# A nanobody against a response regulatory domain-containing protein

The starting design is a nanobody (VHH) that sits against a largely helical patch of its target, a response regulatory domain-containing protein. Every structure and binding outcome here comes from prediction, and none from experiment.

Target sequence: MTATGLSGRSVFLVEDEVMIRMMVADMLEELGYRVAAEAGDINEAMRLAQSTEFDLAILDVNVNGKVISPVADVIMAKGCPFIFATGYGSSGLPEQYRDRPALQKPFQLDALSRTIEAALRGG

Starting design: QVQLVESGGGLVQAGGSLRLSCAASGFTLRYYMTAWYRQAPGKEREWVAAITSLRGITKYADSVKGRFTISRDNAKNTVYLQMNSLKPEDTAVYYCYVLGYDSYWGQGTQVTVSA

Predicted complex (target, then binder):
Amino acid sequence: MTATGLSGRSVFLVEDEVMIRMMVADMLEELGYRVAAEAGDINEAMRLAQSTEFDLAILDVNVNGKVISPVADVIMAKGCPFIFATGYGSSGLPEQYRDRPALQKPFQLDALSRTIEAALRGG
Amino acid sequence: QVQLVESGGGLVQAGGSLRLSCAASGFTLRYYMTAWYRQAPGKEREWVAAITSLRGITKYADSVKGRFTISRDNAKNTVYLQMNSLKPEDTAVYYCYVLGYDSYWGQGTQVTVSA
């Protein structure tokens, strides 16, 4: 059993704001994760969620005014862990995903690291 | 006092080059993500390019990709935008913007590209 399975894992990132998406990607790479794919709108997110292999997803709850639930459903069906990023706390999460890990934007490097590690462990 | 000051704008003919500078004072620029935005008369301000604080990751708007380069000199507390192969549609006021714990805008510098 390898103790180093958290570092080097790949992440699918969905975030509509280019500056926030770049900032999160910057943090992920600083922590040793690889960004497998990025999406800035729901349609691209749906296509990439189905066609890309990744170990974890980070999903903005609201992408250009659309709820992320259909993308989350696809990722759930793949058995892949995911966390949410939200601008207004956990109360903004889709009802069926209220118990999922969430980060309130803006967030710090250590909060991102802890939340990813927890999501990867809990599975 | 926190301040961002852009410079290097001016009038240039199509196909020419300019280098914009954004000098920061009152804070350390390397800890902030820095971007350039531009605003043409009668249009909304649009994102042009950015460089991230931690790894220096750069991205560009499709309209400038391959022609513009953002870079950072931490020793001079300054971010640059090298603009090559300029087109009349690049005419705008260019603004420096930083994002971190706080966010700040510069005052802008005019770039005018004549046909």

Residues are numbered sequentially along each chain, not by an antibody scheme. One end of the target patch is hydrophobic: Val18, Met19, Met22 and Met23 are covered by the binder's Met33, Ala35, Trp47, Ala50, Tyr97 and Leu99. The other end is acidic, presenting Asp26, Glu29 and Glu30 to the binder's CDR2 loop. Binder Lys59 adds a salt bridge to Glu38 on a target strand. This design is the current lead until another improves on it.

## 1. T52K and R55H

With T52K and R55H, predicted affinity decreases sharply. In the current lead, both CDR2 residues hydrogen-bond to target Asp26, Arg55 through the backbone, and Arg55 also pairs with target Glu30. The variant cannot be placed reliably. Lysine may be too long for the threonine's site, while a mostly neutral histidine is a poor salt-bridge partner.

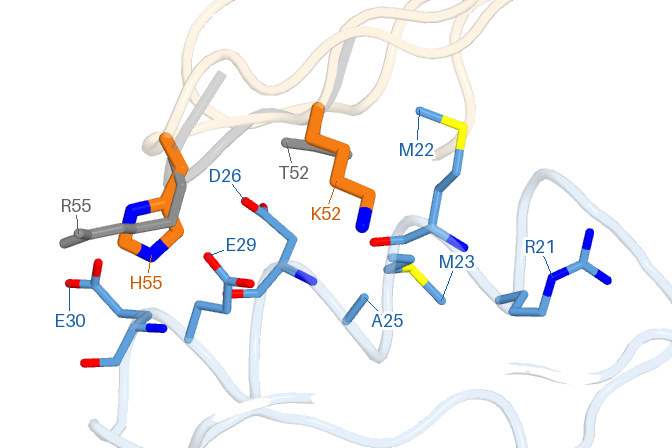
T52K and R55H laid onto the earlier pose, with old side chains gray, new ones orange and target residues, including Asp26 and Glu30, blue. In every panel, a dashed line is a polar contact in that particular model; the text goes by what most predictions agree on, which may be fewer bonds.

## 2. M33L and T52Q

The design carrying M33L and T52Q is expected to be a much weaker binder. Met33 in CDR1 originally lies against target Met19, Met22 and Met23, and binder Thr52 against Met22 and Asp26. No dependable arrangement emerges after the edits. Leucine stays hydrophobic but changes shape, and glutamine may overreach the hydrogen bond that threonine makes.

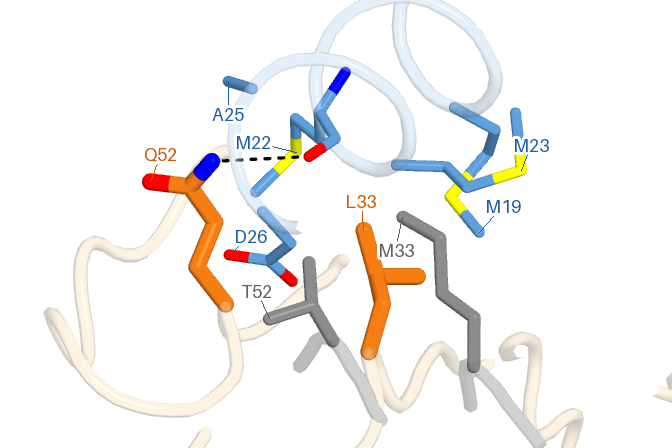
M33L and T52Q beside target Met19, Met22, Met23 and Asp26.

## 3. I51R and S53G

I51R and S53G bring a large predicted loss. Binder Ile51 only grazes target Met22, and Ser53 has a backbone hydrogen bond to target Asp26. The variant's placement is uncertain, but a new charge and a flexible glycine could unsettle the shape of CDR2.

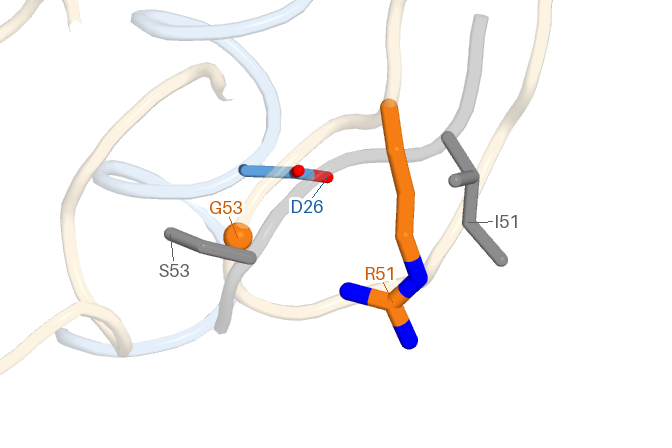
I51R and S53G with target Asp26.

## 4. M33F and I57H

After M33F and I57H, the nanobody is far less likely to bind, by the model. The edits replace binder Met33, among the target methionines, and Ile57, against target Asp26, and leave no convincing pose. A rigid phenyl ring may crowd the methionines, although the histidine could also be responsible.

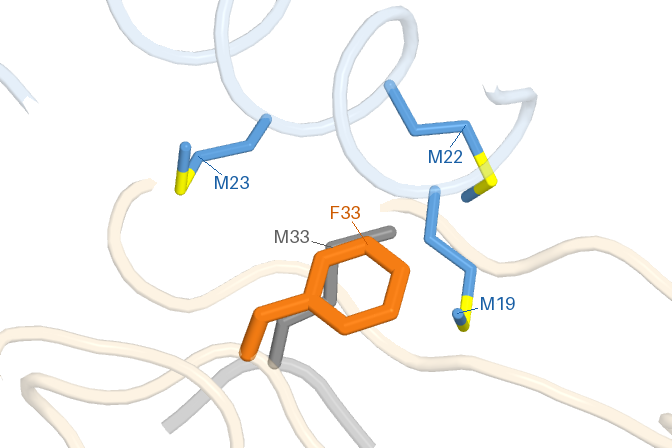
M33F beside target Met19, Met22 and Met23.

## 5. A50L and K59Q

Pairing A50L with K59Q greatly decreases predicted affinity. Both original CDR2 residues touch target Met22, and Lys59 pairs with target Glu38. The new contacts are unresolved, but neutral glutamine cannot keep a salt bridge, and leucine may need more room than alanine leaves.

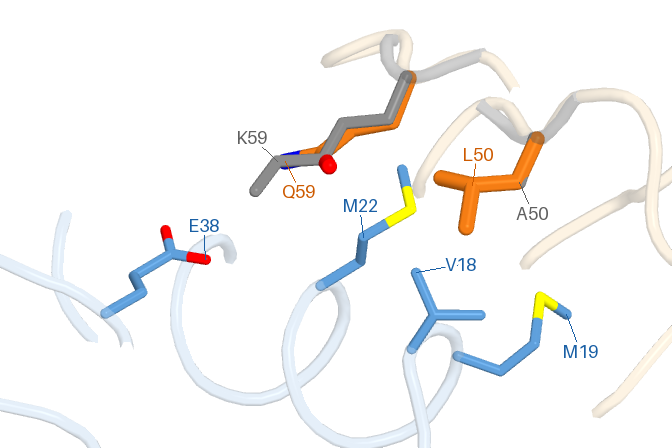
A50L and K59Q laid onto the earlier pose, near target Val18, Met19, Met22 and Glu38.

## 6. A50I and L99T

A50I with L99T is also expected to give a much weaker binder. In the current lead, Ala50 rests on target Met22 and Leu99 of CDR3 on target Met19. The model finds no clear fit for the variant, possibly because one edit crowds the hydrophobic patch while the other offers it a smaller, more polar partner.

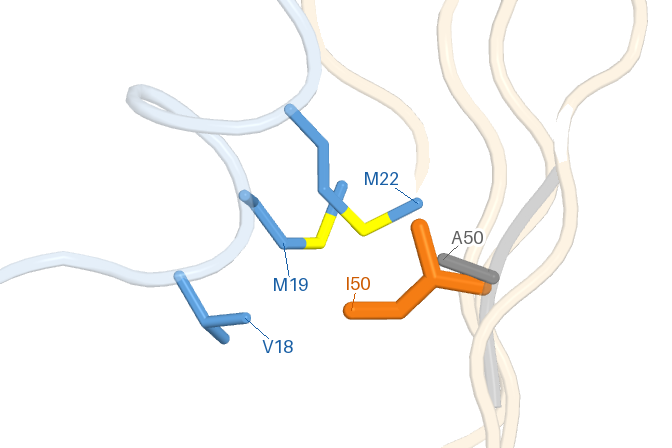
A50I beside target Val18, Met19 and Met22.

## 7. I51Y and S53I

The edits I51Y and S53I produce a predicted loss. Binder Tyr51 makes no lasting contact, and Ile53 merely brushes target Asp26, where serine had a backbone hydrogen bond. Binder Arg55 switches its salt bridge from target Glu30 to Glu29, and Ile57 leaves Asp26. The added bulk seems to shift CDR2, at a cost that a new contact between binder Tyr37 and target Met19 does not repay.

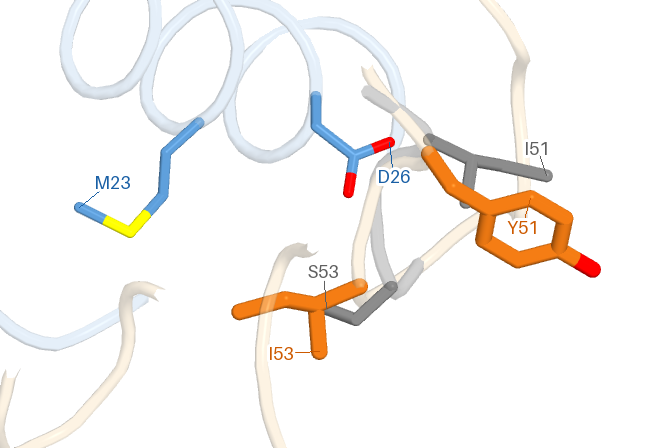
I51Y and S53I with target Met23 and Asp26.

## 8. R55A and I57F

With R55A and I57F, predicted affinity decreases steeply. Binder Ala55 keeps the backbone hydrogen bond to target Asp26 but gives up arginine's packing on Glu29 and Glu30, along with the Glu30 salt bridge. Binder Phe57 lies against Asp26 and Glu29, while Lys59 gains target Val18 and loses its bridge to Glu38. The extra packing appears to be a poor exchange for charge pairing.

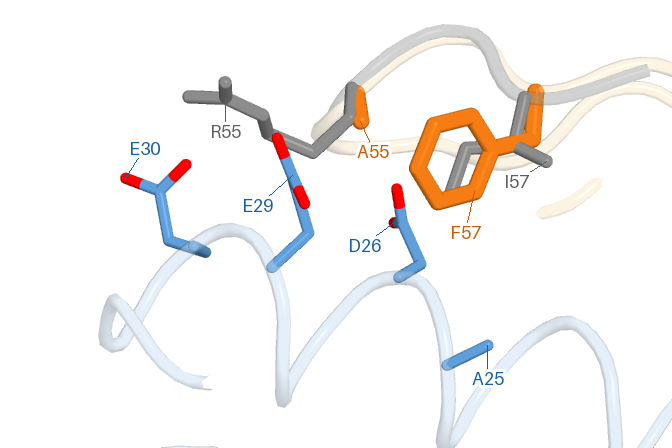
R55A and I57F beside target Ala25, Asp26, Glu29 and Glu30.

## 9. M33V and T58I

M33V and T58I yield a predicted gain, and this design becomes the current lead. Binder Val33 keeps target Met19 and Met23 but lets go of Met22, which Ile58, like the threonine before it, only skims. Binder Leu99 now reaches target Ile20. A compact valine may let the hydrophobic surfaces settle together, though its effect cannot be separated from that of T58I.

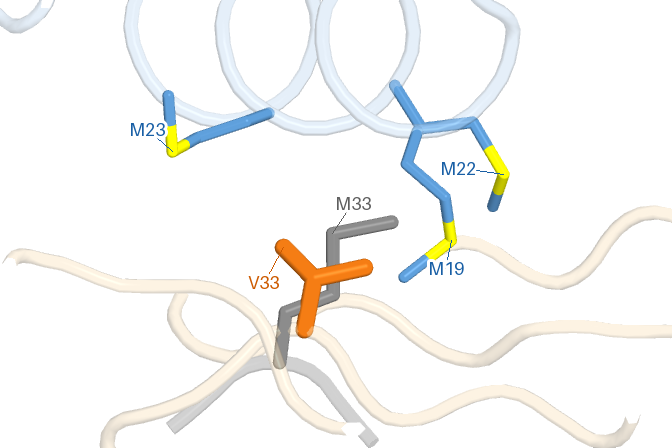
M33V beside target Met19, Met22 and Met23.

## 10. Y32E and S103E

Adding Y32E and S103E leaves predicted affinity about the same. Neither binder position holds a steady target contact before or after. Elsewhere, binder Val33, Ala50 and Ile57 pick up target Met22, Met19 and Ala25, respectively, while Ser53 loses its hydrogen bond to Asp26. These shifts may offset one another, and the current lead stays as it is.

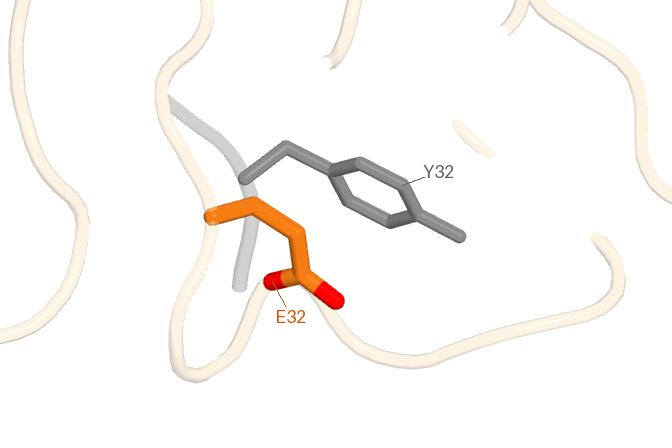
Y32E, with no target residue close enough to be drawn.

## 11. V33G and A35M

V33G and A35M make the design much less likely to bind, by the model. Both CDR1 residues touch target Met19 in the current lead, and Val33 also meets Met23. The variant has no trustworthy pose. Glycine removes a hydrophobic side chain, and methionine may overfill the space that alanine occupies.

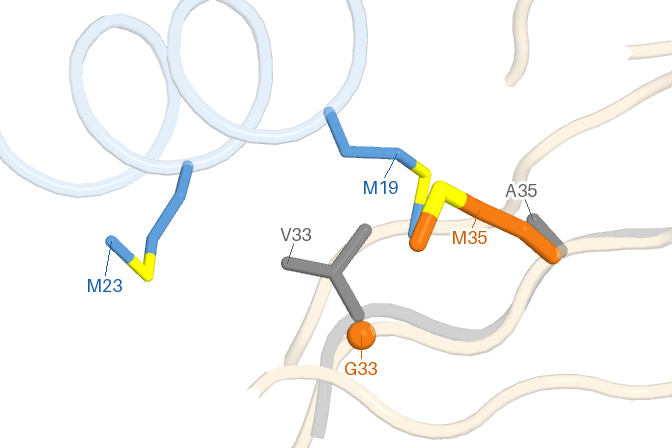
V33G and A35M laid onto the earlier pose, near target Met19 and Met23.

## 12. L54P and Y97A

For L54P with Y97A, the predicted loss is large. Binder Leu54 lies against target Asp26, Met27 and Glu30, with a backbone hydrogen bond to Asp26, while Tyr97 of CDR3 covers target Met19. The edited complex is poorly defined. Proline lacks a backbone NH and alanine lacks the ring, so both ends of the interface may suffer.

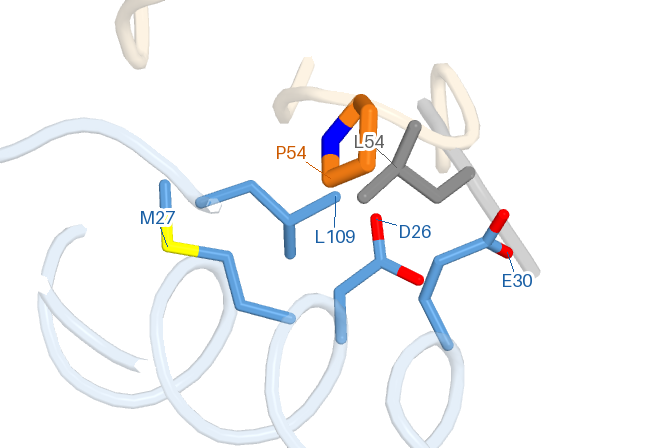
L54P beside target Asp26, Met27, Glu30 and Leu109.

## 13. R55F and K59Y

The design with R55F and K59Y is expected to be a far weaker binder. In the current lead, Arg55 lies along target Asp26, Glu29 and Glu30, and Lys59 pairs with target Glu38. The model cannot seat the variant with confidence, plausibly because uncharged rings do not complement these acids.

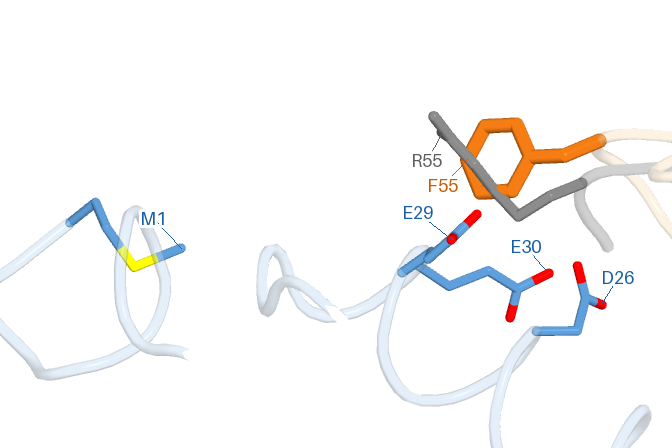
R55F beside target Asp26, Glu29 and Glu30.

## 14. A50T and I51V

With A50T and I51V, predicted affinity decreases. Binder Thr50 still meets target Met22, but Val51 loses isoleucine's faint contact there, and framework Trp47 comes away from target Met19. Even modest extra bulk at position 50 may disturb neighbouring packing, although I51V could contribute.

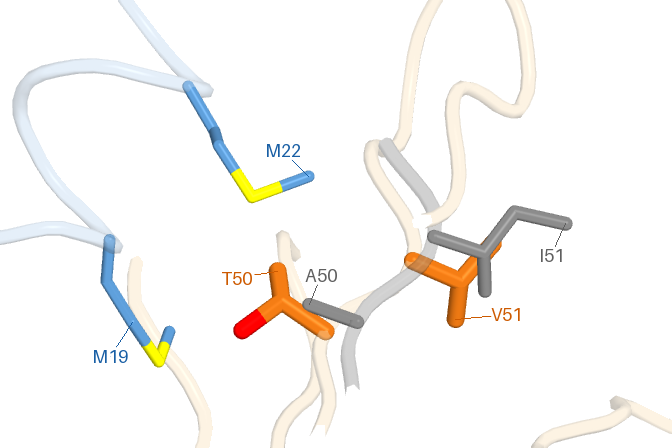
A50T and I51V with target Met19 and Met22.

## 15. Y32E and Y101L

Y32E with Y101L is expected to give a stronger binder, and both edits join the current lead. Neither new side chain contacts the target steadily, and the old Tyr101 only brushed target Gln108. Binder Tyr31, however, gains target Met27 and Leu109, and Val33 regains Met22, while Ser53 loses its hydrogen bond to Asp26. The benefit therefore seems indirect. Y32E brings no gain alongside S103E in design 10, which suggests a role for Y101L or the combination.

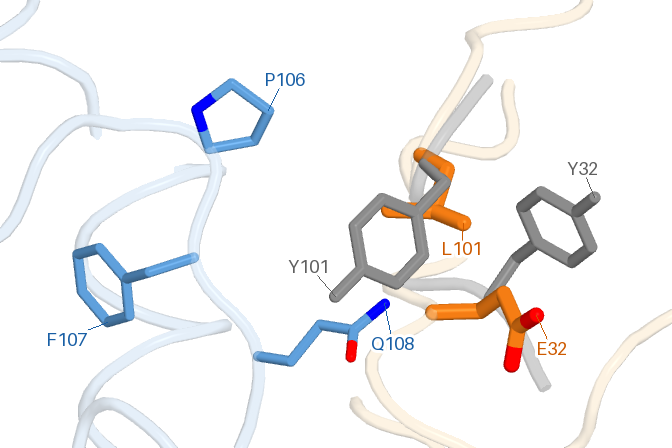
Y32E and Y101L with target Pro106, Phe107 and Gln108.

## 16. T52H and R55N

T52H and R55N cause a large predicted loss. They replace binder Thr52, which hydrogen-bonds to target Asp26, and Arg55, which pairs with target Glu30, and no reliable pose remains. As in design 1, extra bulk at position 52 and lost charge at 55 are both plausible causes.

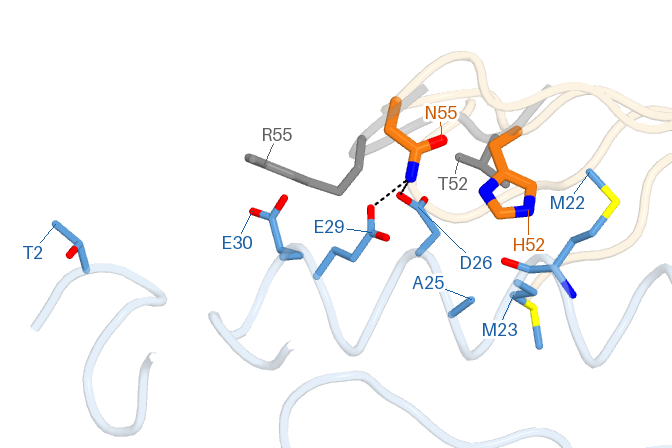
T52H and R55N beside target Met22, Asp26, Glu29 and Glu30.

## 17. Y31F and Y97T

Under Y31F and Y97T, predicted affinity decreases greatly. Binder Phe31 keeps target Leu109 but loses the tyrosine's contacts with Met27 and Gln108. Binder Thr97 still touches target Met19, now joined by Tyr37. The hydroxyl at position 31 may help orient its ring, and threonine probably covers Met19 less fully than tyrosine.

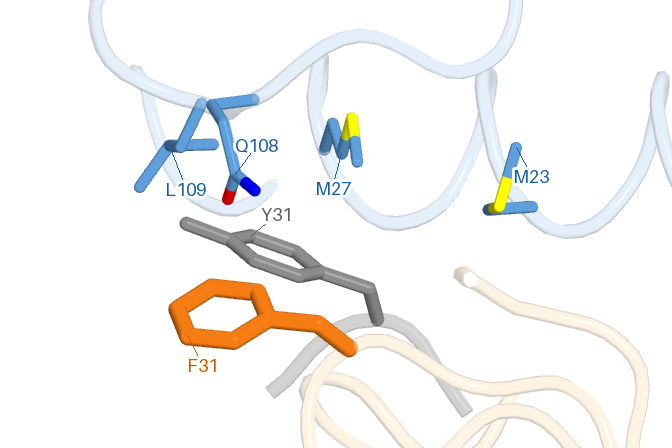
Y31F beside target Met23, Met27, Gln108 and Leu109.

## 18. L99V and G100M

The CDR3 edits L99V and G100M leave the design far less likely to bind, by the model. The shorter Val99 retains target Met19 but no longer reaches Ile20, and Met100 makes only the glancing contact with target Met23 that glycine did. So small a change hardly explains the size of the loss; the loop may also depend on glycine's backbone freedom.

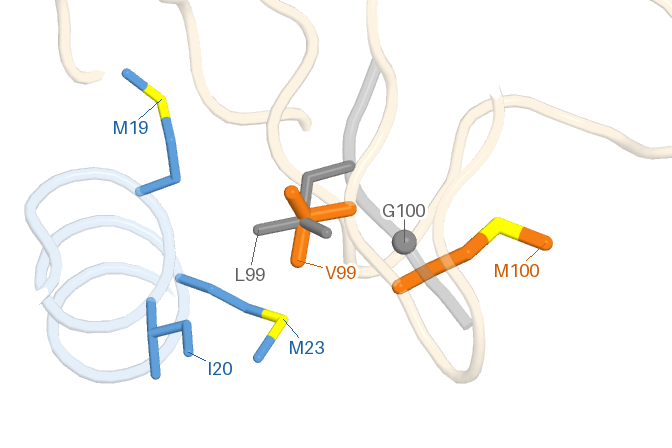
L99V and G100M beside target Met19, Ile20 and Met23.

## 19. R55W and K59H

R55W together with K59H is expected to make a much weaker binder. The current lead uses Arg55 and Lys59 for salt bridges to target Glu30 and Glu38. The variant's position is uncertain, but tryptophan and a mostly neutral histidine are unlikely to replace that attraction.

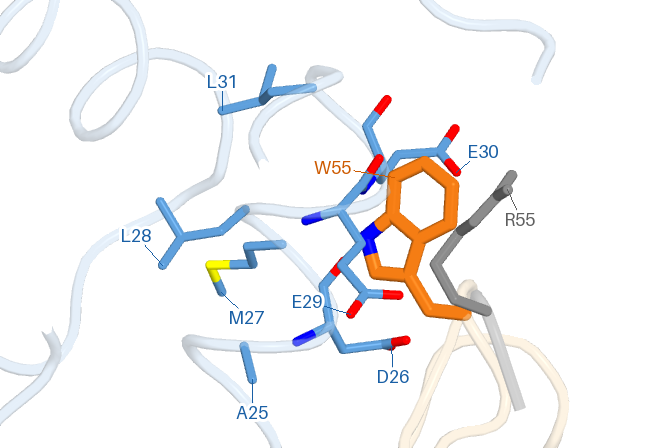
R55W laid onto the earlier pose, near target Asp26, Glu29 and Glu30.

## The final design

Design 15 is the best overall, carrying M33V and T58I from design 9 together with Y32E and Y101L. It is expected to be a stronger binder than the starting design, and its interface is predicted with moderate confidence.

Final design: QVQLVESGGGLVQAGGSLRLSCAASGFTLRYEVTAWYRQAPGKEREWVAAITSLRGIIKYADSVKGRFTISRDNAKNTVYLQMNSLKPEDTAVYYCYVLGLDSYWGQGTQVTVSA

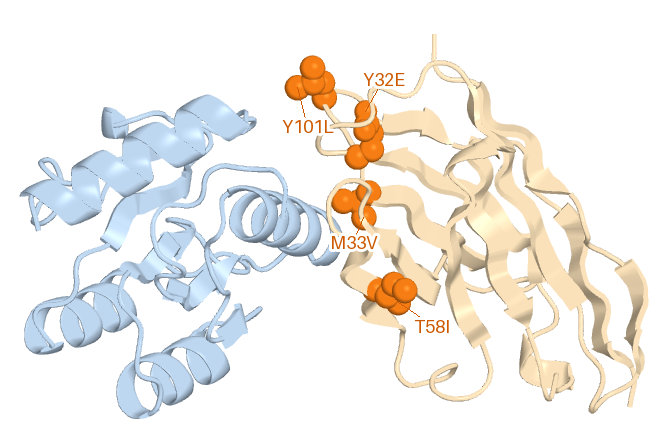
The whole final complex, with the target pale blue, the binder pale orange and side chains that differ from the start as orange spheres.

## What this target wants from a binder

At the hydrophobic end, the predictions favor closely fitted, largely nonpolar side chains. Target Met19 and its neighbours are covered by compact binder residues, Val33, Ala35 and Ala50, and by the larger Trp47, Tyr97 and Leu99, the last long enough to reach target Ile20. Binder Tyr31 extends the interface to target Met27, Gln108 and Leu109.

At the acidic end, they favor a CDR2 that holds target Asp26 through a small hydrogen-bonding Thr52 and backbone bonds at Leu54 and Arg55, with Ile57 packed alongside. Long, positive side chains at binder positions 55 and 59 pair with target Glu30 and Glu38.

The predictions disfavor designs that enlarge binder positions 35, 50 or 52, shrink 97 or 99, put proline at 54, or remove the charge at 55 or 59. Because the edits come in pairs, these preferences are inferences for any single position. The predicted gains keep the charged and hydrogen-bonding side chains at 52, 55 and 59 while adjusting the packing around them.